# Fitting a nanobody to a bacterial pathogenicity locus protein

How does a binder cover oily side chains while satisfying the acidic ones beside them? The target, a bacterial protein annotated as "Pathogenicity locus" (possibly one domain of it), poses this problem on a largely helical surface, where isoleucine, methionine and leucine lie among glutamates and an aspartate.

Target sequence: MPFSKEEKEALIELKGVGPTVIKRFEEIGIHSLEELKQYNAEDIAETVASMLNTTCWKNSPQAKSAINAAISLAKK

Starting nanobody: EVQLLESGGGEVQPGGSLRLSCAASGFTVSNAVNSWYRQAPGKQREWVSTILPSGRTGYAESVKGRFTISRDNAKNTLYLQMSSLRAEDTAVYYCATTVAEIIGGVIELIRYWGQGTLVTVKP

Co-folded model of the target and the binder:
């Protein structure tokens, strides 16, 4: 089940958080801000790296910054 | 073929404990994102807990301090230890997993669900 429309609208307004970032969250099984706020950016980036067999997010300050913005929103 | 077989549900008194199991086959639990969800009668399914491949865990606020998610990699099994059970914990509990699979030469993340196990907390 995806993020709600309201959650997606809030996320997409964040710098660096586009449809691709939101889809990555959903692909690894994170479908709500309640779930997202449980983790730090390193947790998310490592999960993506191990499951998709890529280091693009793990080694990207831009990706970590976007994930951090999303987590900060979830904690509000 | 990915399969998830839940067990351990039943009736319990308030304040009691139960341990749910989710026996997995067709994938390695330590390489997946594994979660528990629950659905009470007349309500929407809600997230309960997740364990990431790294071993990091997350919990819904309503269960923090009472429920513990874990896995046994040797048995390829996911667990939910439930303690201090309350009437509002009565629900069908589902395990869910997100697994990386190679389909047509591409890695895809696929979500699988168990059939559920009923937990009833009686007065």
């Amino acid at each position: 089940m995806p993020f709600s429309k309201e959650e997606k609208e809030a996320l997409i307004e964040l710098k660096g958080v586009g449809p691709t970032v939101i889809k990555r969250f959903e692909e690894i099984g994170i479908h709500s801000l309640e779930e997202l706020k449980q983790y730090n950016a390193e947790d998310i980036a490592e999960t993506v790296a191990s499951m998709l067999n890529t280091t693009c997010w793990k080694n990207s300050p831009q990706a970590k910054s976007a994930i951090n913005a999303a987590i900060s929103l979830a904690k509000k | 073929e990915v399969q998830l077989l839940e067990s351990g549900g039943g009736e319990v008194q308030p304040g009691g404990s139960l341990r749910l199991s989710c026996a997995a086959s067709g994938f390695t639990v330590s390489n997946a994102v594994n979660s528990w969800y629950r659905q009470a009668p007349g309500k929407q399914r809600e997230w309960v807990s997740t364990i990431l491949p790294s071993g990091r865990t997350g919990y819904a606020e309503s269960v923090k301090g009472r429920f513990t998610i874990s896995r046994d990699n040797a048995k390829n099994t996911l667990y939910l230890q439930m303690s201090s059970l309350r009437a509002e914990d009565t629900a069908v509990y589902y395990c869910a997993t997100t697994v990386a699979e190679i389909i047509g030469g591409v890695i895809e993340l696929i979500r699988y669900w168990g059939q559920g196990t009923l937990v009833t907390v009686k007065p």

All structures and binding outcomes here are computed predictions, and none is a laboratory measurement. Residues are numbered sequentially along each chain, without an antibody numbering scheme.

In the starting model, the binder's first variable loop, CDR1, sets V33 against target I28 and M51. CDR2 meets target Q38, Y39, D43, T47 and M51, while CDR3 covers target E27, I28, H31, M51 and L52. Framework W47 rests on target E34, E35 and Q38. Each variant adds two swaps to the best design so far and is compared with it.

## L52R and P53N

With L52R and P53N in CDR2, the binder ranks far lower. Its leucine lies against target Y39 and its proline against target T47 and M51, but the variant has no reliable placement. Putting polar groups on these largely nonpolar surfaces is a plausible cause.

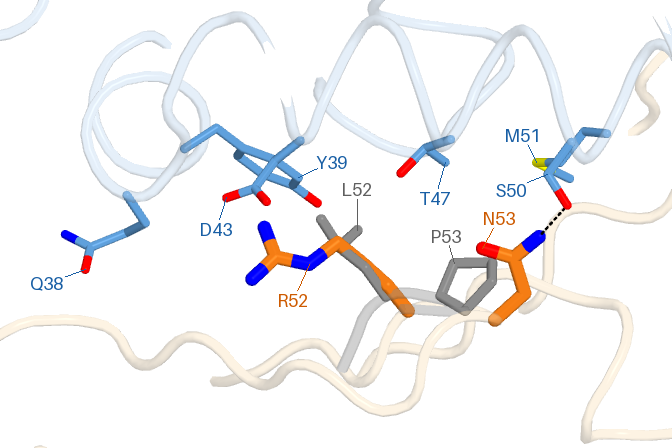
L52R and P53N near target Y39, T47 and M51, with old side chains in gray, new ones in orange and target residues in blue. The close-ups each come from a single predicted structure, whose polar contacts are dashed; only those that persist from model to model count as bonds in the text.

## A32W and L52N

Combining A32W in CDR1 with L52N in CDR2 makes predicted affinity fall sharply. Binder A32 only grazes target M51, and no dependable complex emerges with the swaps. Tryptophan may be too bulky, or asparagine may be a poor substitute for leucine against target Y39.

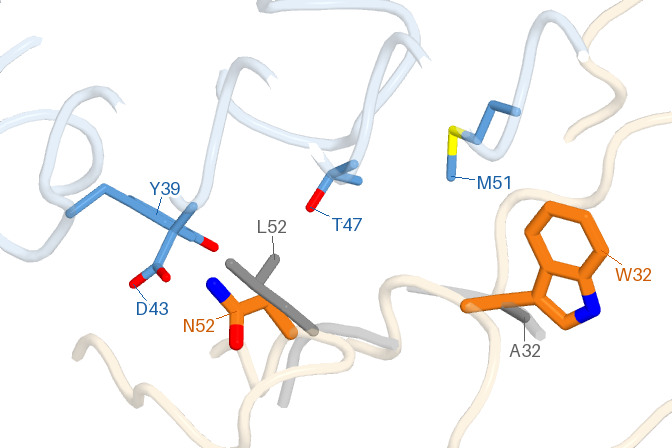
L52N and A32W with target Y39, D43, T47 and M51.

## V33L and T50V

V33L in CDR1 and T50V in CDR2 are together predicted to be strongly deleterious. Binder V33 sits against target I28 and M51, while binder T50 brushes target Y39. The new contacts are uncertain, but leucine may fit valine's space badly, and T50V removes a hydroxyl that could form hydrogen bonds.

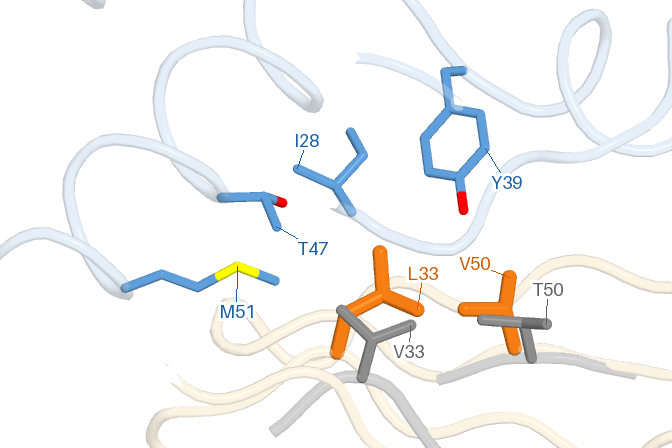
V33L and T50V beside target I28, Y39, T47 and M51.

## L52G and I107V

The variant with L52G in CDR2 and I107V in CDR3 ranks much lower. Both swaps trim hydrophobic side chains, one facing target Y39 and the other target L52. The binder's position becomes uncertain, perhaps because too little nonpolar surface remains to seat it.

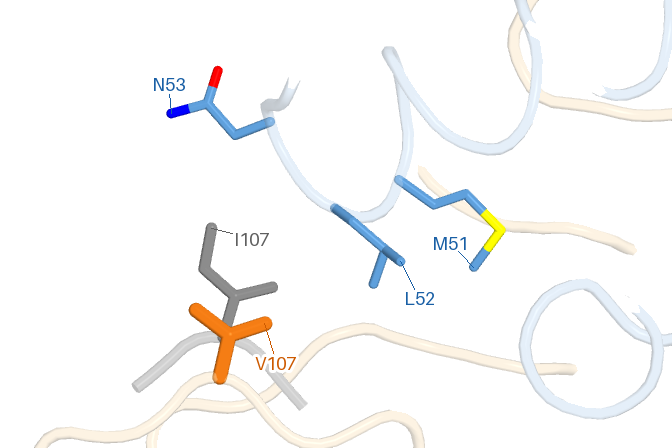
I107V near target M51, L52 and N53.

## S54Y and L109K

S54Y in CDR2 plus L109K in CDR3 is predicted to be very harmful. Binder S54 has no consistent partner, whereas binder L109 nestles among target E27, I28, M51 and L52. No trustworthy arrangement is found, and the cost of burying lysine's charge in that mostly oily patch is a likely contributor.

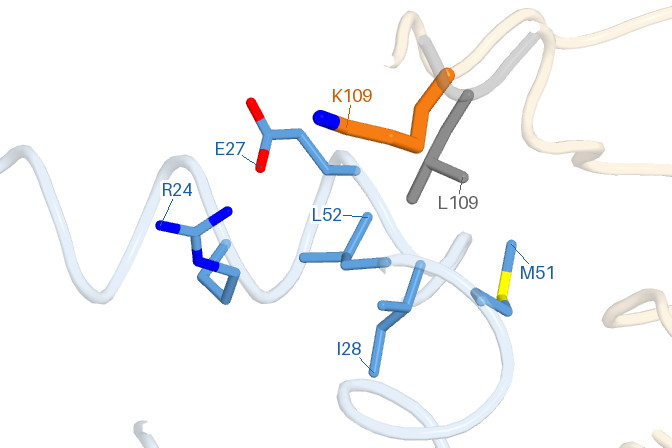
L109K among target R24, E27, I28, M51 and L52.

## L52V and R56N

After the CDR2 swaps L52V and R56N, predicted affinity decreases greatly. Binder R56 forms a salt bridge with target D43, which neutral asparagine cannot reproduce, and valine has less reach than leucine toward target Y39. Either change could explain why the variant cannot be placed with confidence.

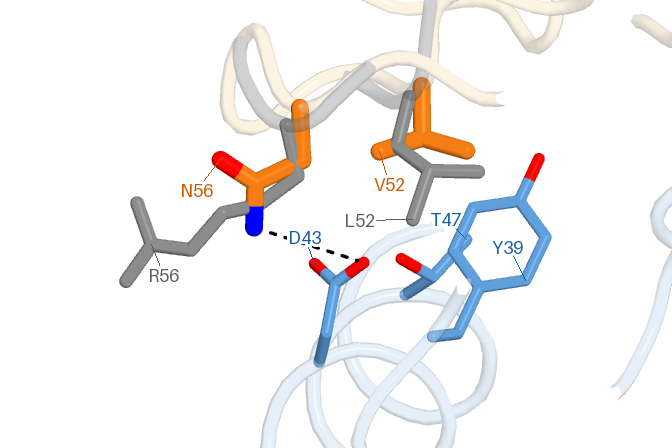
R56N and L52V with target Y39, D43 and T47.

## R56M and T98F

Pairing R56M in CDR2 with T98F in CDR3 gives a variant that ranks far lower. Methionine gives up the charge that pairs with target D43, and phenylalanine puts a large ring where threonine meets target I28. Without a credible complex, lost attraction and possible crowding cannot be told apart.

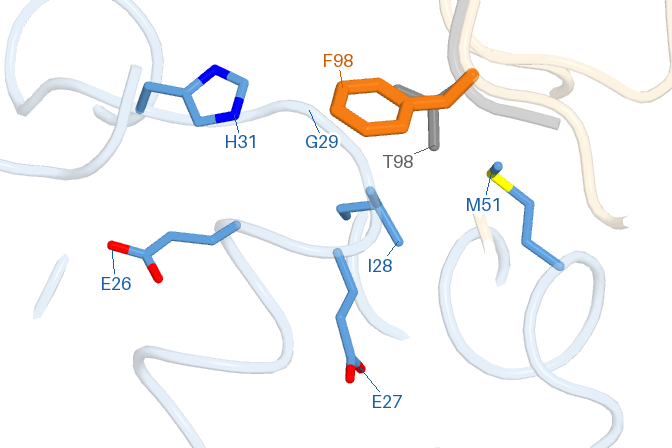
T98F near target E27, I28, G29 and H31.

## V33I and G58R

With V33I in CDR1 and G58R in CDR2, predicted affinity falls steeply. Binder V33 already reaches target I28 and M51, and binder G58 skims target Q38 and Y39. Both swaps add bulk where room may be limited, although the resulting model is too uncertain to confirm this.

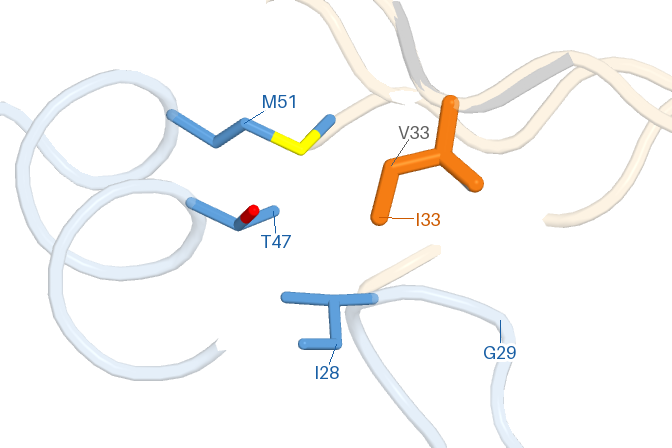
V33I, with the variant laid onto the earlier design's pose, near target I28, T47 and M51.

## S54N and I107Q

With S54N in CDR2 and I107Q in CDR3, predicted affinity rises. Where serine has no lasting contact, binder N54 hydrogen-bonds to target D43 and E46. Binder Q107 keeps isoleucine's contact with target L52 and adds a hydrogen bond to the backbone of target M51.

Side-chain amides can donate hydrogen bonds to both carboxylates and backbone carbonyls, so either swap or both may account for the gain. This variant becomes the best design so far.

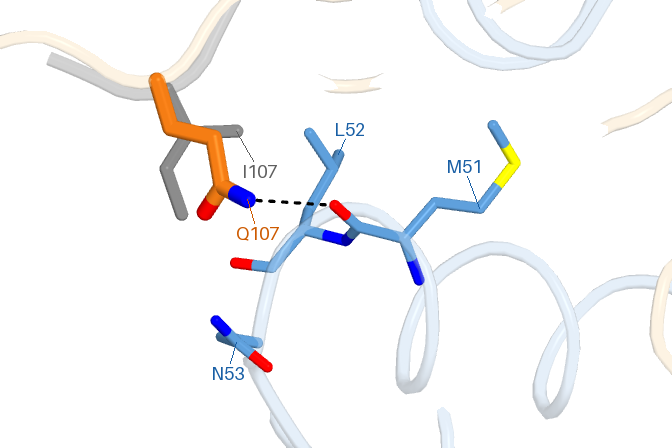
I107Q beside target M51, L52 and N53.

## G58A and T98K

G58A in CDR2 and T98K in CDR3 are jointly predicted to be beneficial. Alanine's methyl group settles against target Q38 and Y39, which glycine hardly reaches. Lysine trades threonine's contact with target I28 for a hydrogen bond to the backbone of target E27.

Elsewhere, binder W47 and K64 lose their contacts with target Q38, and binder P53 leaves target T47. The gains apparently outweigh these losses, and both swaps are carried forward.

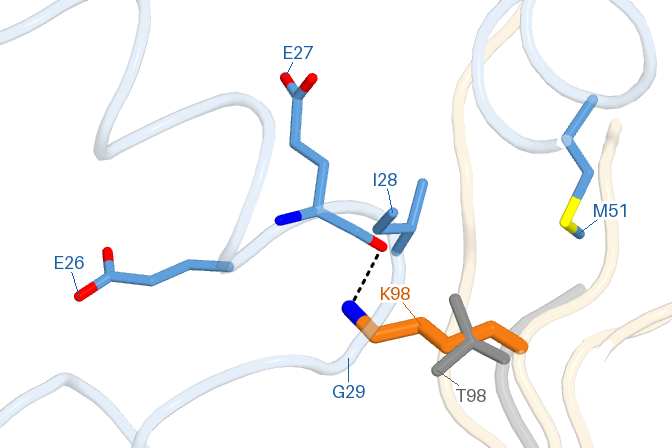
T98K with target E26, E27, I28 and G29.

## T50I and L109F

Adding T50I in CDR2 and L109F in CDR3 is predicted to be highly deleterious. In the best design so far, binder T50 hydrogen-bonds to target E35, which isoleucine's side chain cannot do. A rigid ring may also fit poorly in leucine's place among target E27, I28, M51 and L52. The variant yields no convincing binding geometry.

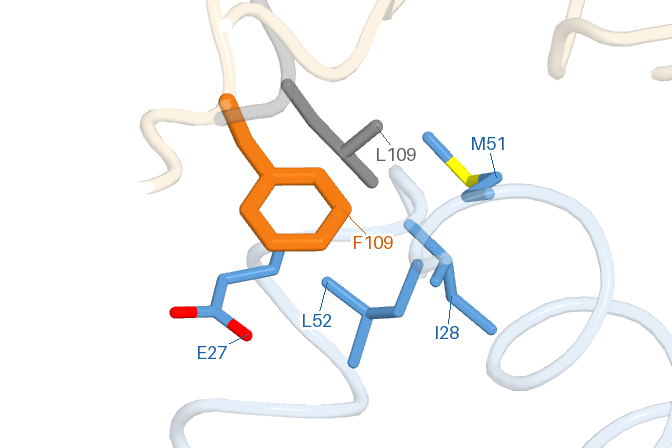
L109F among target E27, I28, M51 and L52.

## T57V and A58T

The binder with the neighboring CDR2 swaps T57V and A58T ranks lower. Binder V57 loses threonine's faint touch on target Q38 and Y39. Binder T58 stays against both and adds a hydrogen bond to target Y39, while binder W47 loses contact with target E34. These contacts do not clearly explain the decline, but they show that a new hydrogen bond is no guarantee of improvement.

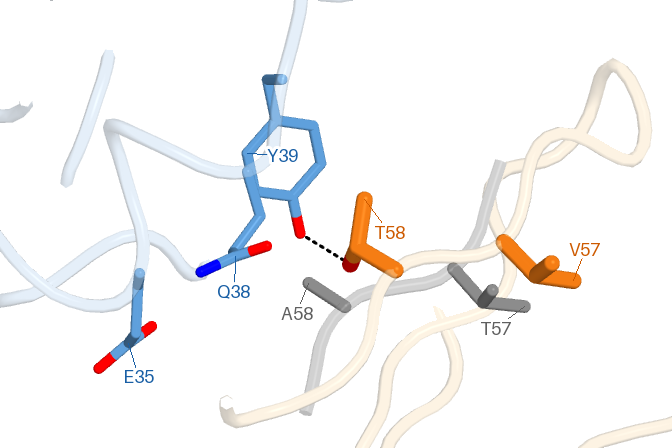
A58T and T57V near target E35, Q38 and Y39.

## A32I and L52W

When A32I in CDR1 accompanies L52W in CDR2, predicted affinity decreases sharply. The swaps enlarge side chains facing target M51 and Y39, respectively, and the binding orientation is left unresolved. Smaller, polar and charged replacements for binder L52 also fare badly, suggesting that leucine's shape matters, though each comes with a second swap.

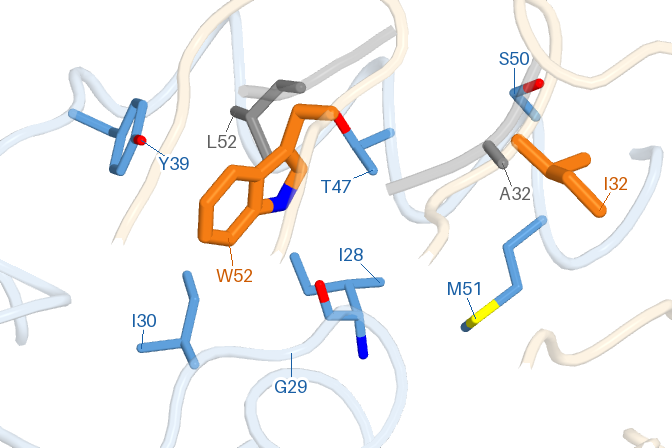
L52W and A32I with target I28, Y39, T47 and M51.

## V33Y and A100V

V33Y in CDR1 with A100V in CDR3 is predicted to be severely harmful. Binder V33 rests on target M51, which binder A100 just grazes. The variant has no well-defined placement, and enlarging both residues may overcrowd the space around that methionine.

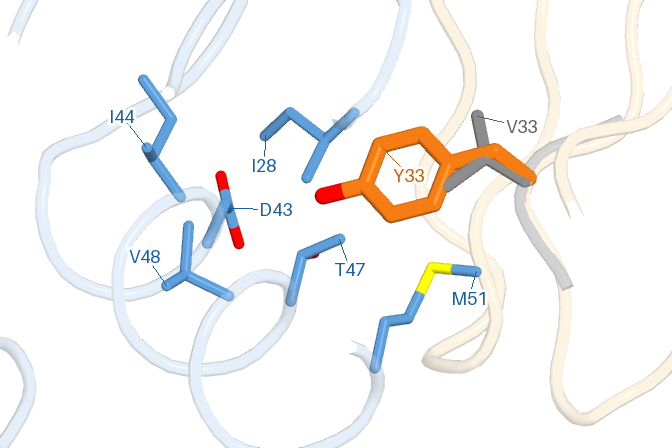
V33Y, with the variant laid onto the earlier design's pose, near target I28, I44, T47 and M51.

## K98I and V106I

With the CDR3 swaps K98I and V106I, predicted affinity increases. Binder I98 gives up lysine's hydrogen bond to the backbone of target E27 and lies against target I28, while binder P53 regains target T47. Position 106 has no persistent target contact before or after.

Hydrophobic contact at position 98 is the more direct explanation, but an indirect effect of V106I cannot be excluded. Both swaps join the best design so far.

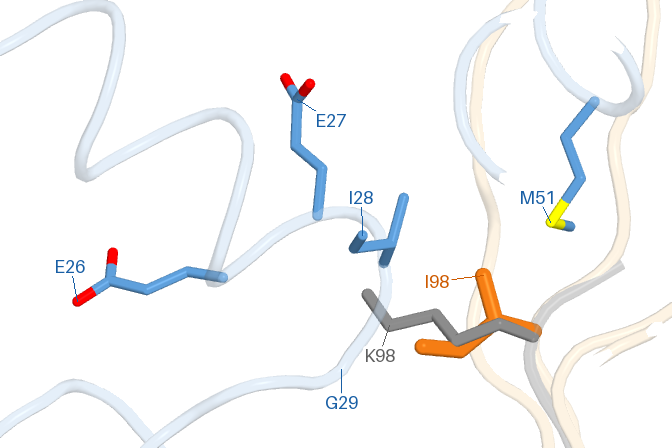
K98I beside target E27, I28, G29 and M51.

## A32L and N54G

The variant carrying A32L in CDR1 and N54G in CDR2 ranks lower. Glycine loses asparagine's hydrogen bonds to target D43 and E46, and leucine does not keep alanine's light contact with target M51. Binder I98 now reaches target M51, but this apparently fails to compensate.

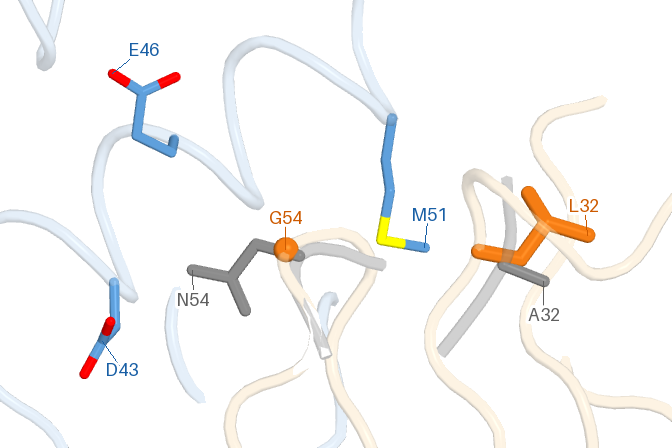
N54G and A32L with target D43, E46 and M51.

## N54D and R111K

After N54D in CDR2 and R111K in CDR3, predicted affinity falls a long way. Aspartate resembles asparagine in shape, yet it replaces the hydrogen bonds to target D43 and E46 with a negative charge close to target D43. Lysine only brushes target H31, to which arginine hydrogen-bonds, and binder T50 loses its bond to target E35. Charge repulsion probably compounds these losses.

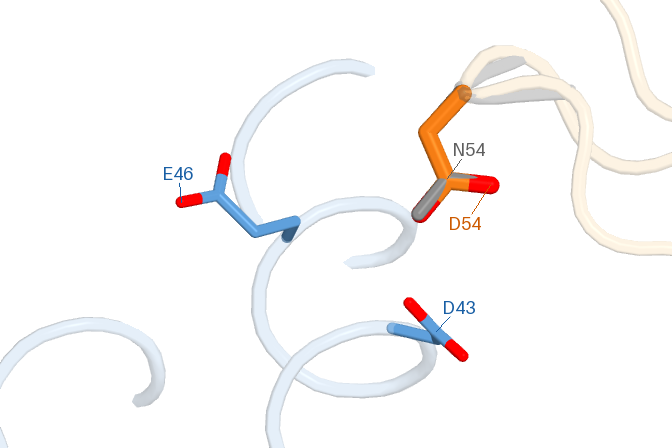
N54D near target D43 and E46.

## The resulting design

The best design overall carries S54N, G58A, T98I, V106I and I107Q, with position 98 reached by way of lysine. It ranks far higher than the start, and its interface is predicted with confidence.

Final sequence: EVQLLESGGGEVQPGGSLRLSCAASGFTVSNAVNSWYRQAPGKQREWVSTILPNGRTAYAESVKGRFTISRDNAKNTLYLQMSSLRAEDTAVYYCATIVAEIIGGIQELIRYWGQGTLVTVKP

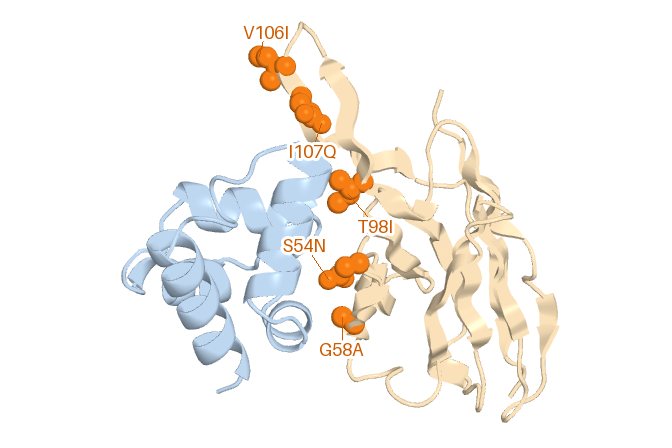
The whole final complex, with the target in pale blue, the binder in pale orange and side chains that differ from the start as orange spheres.

## What this target wants from a binder

The predictions favor modestly sized nonpolar side chains over target I28, M51 and L52. Binder L109 spans this patch, I98 meets target I28, and binder V33, P53 and A100 gather around target M51. Binder Q107 adds an amide that reaches the target backbone. Against target Y39, the preferred binder residues are leucine at 52 and a small alanine at 58.

Near the target's acids, the predictions favor hydrogen-bond donors or positive charge: binder N54 for target D43 and E46, binder R56 for target D43, and binder T50 for target E35. Binder W47 covers target E34 and E35, binder R111 bonds to target H31, and backbone hydrogen bonds link binder Y59 and E61 to target Q38 and E34.

Because the swaps come in pairs, each positional preference is an inference. With that caution, the predictions favor keeping binder L52, R56 and L109 and the hydroxyl of T50, while avoiding extra bulk at 33, anything larger than alanine at 58, and negative charge at 54.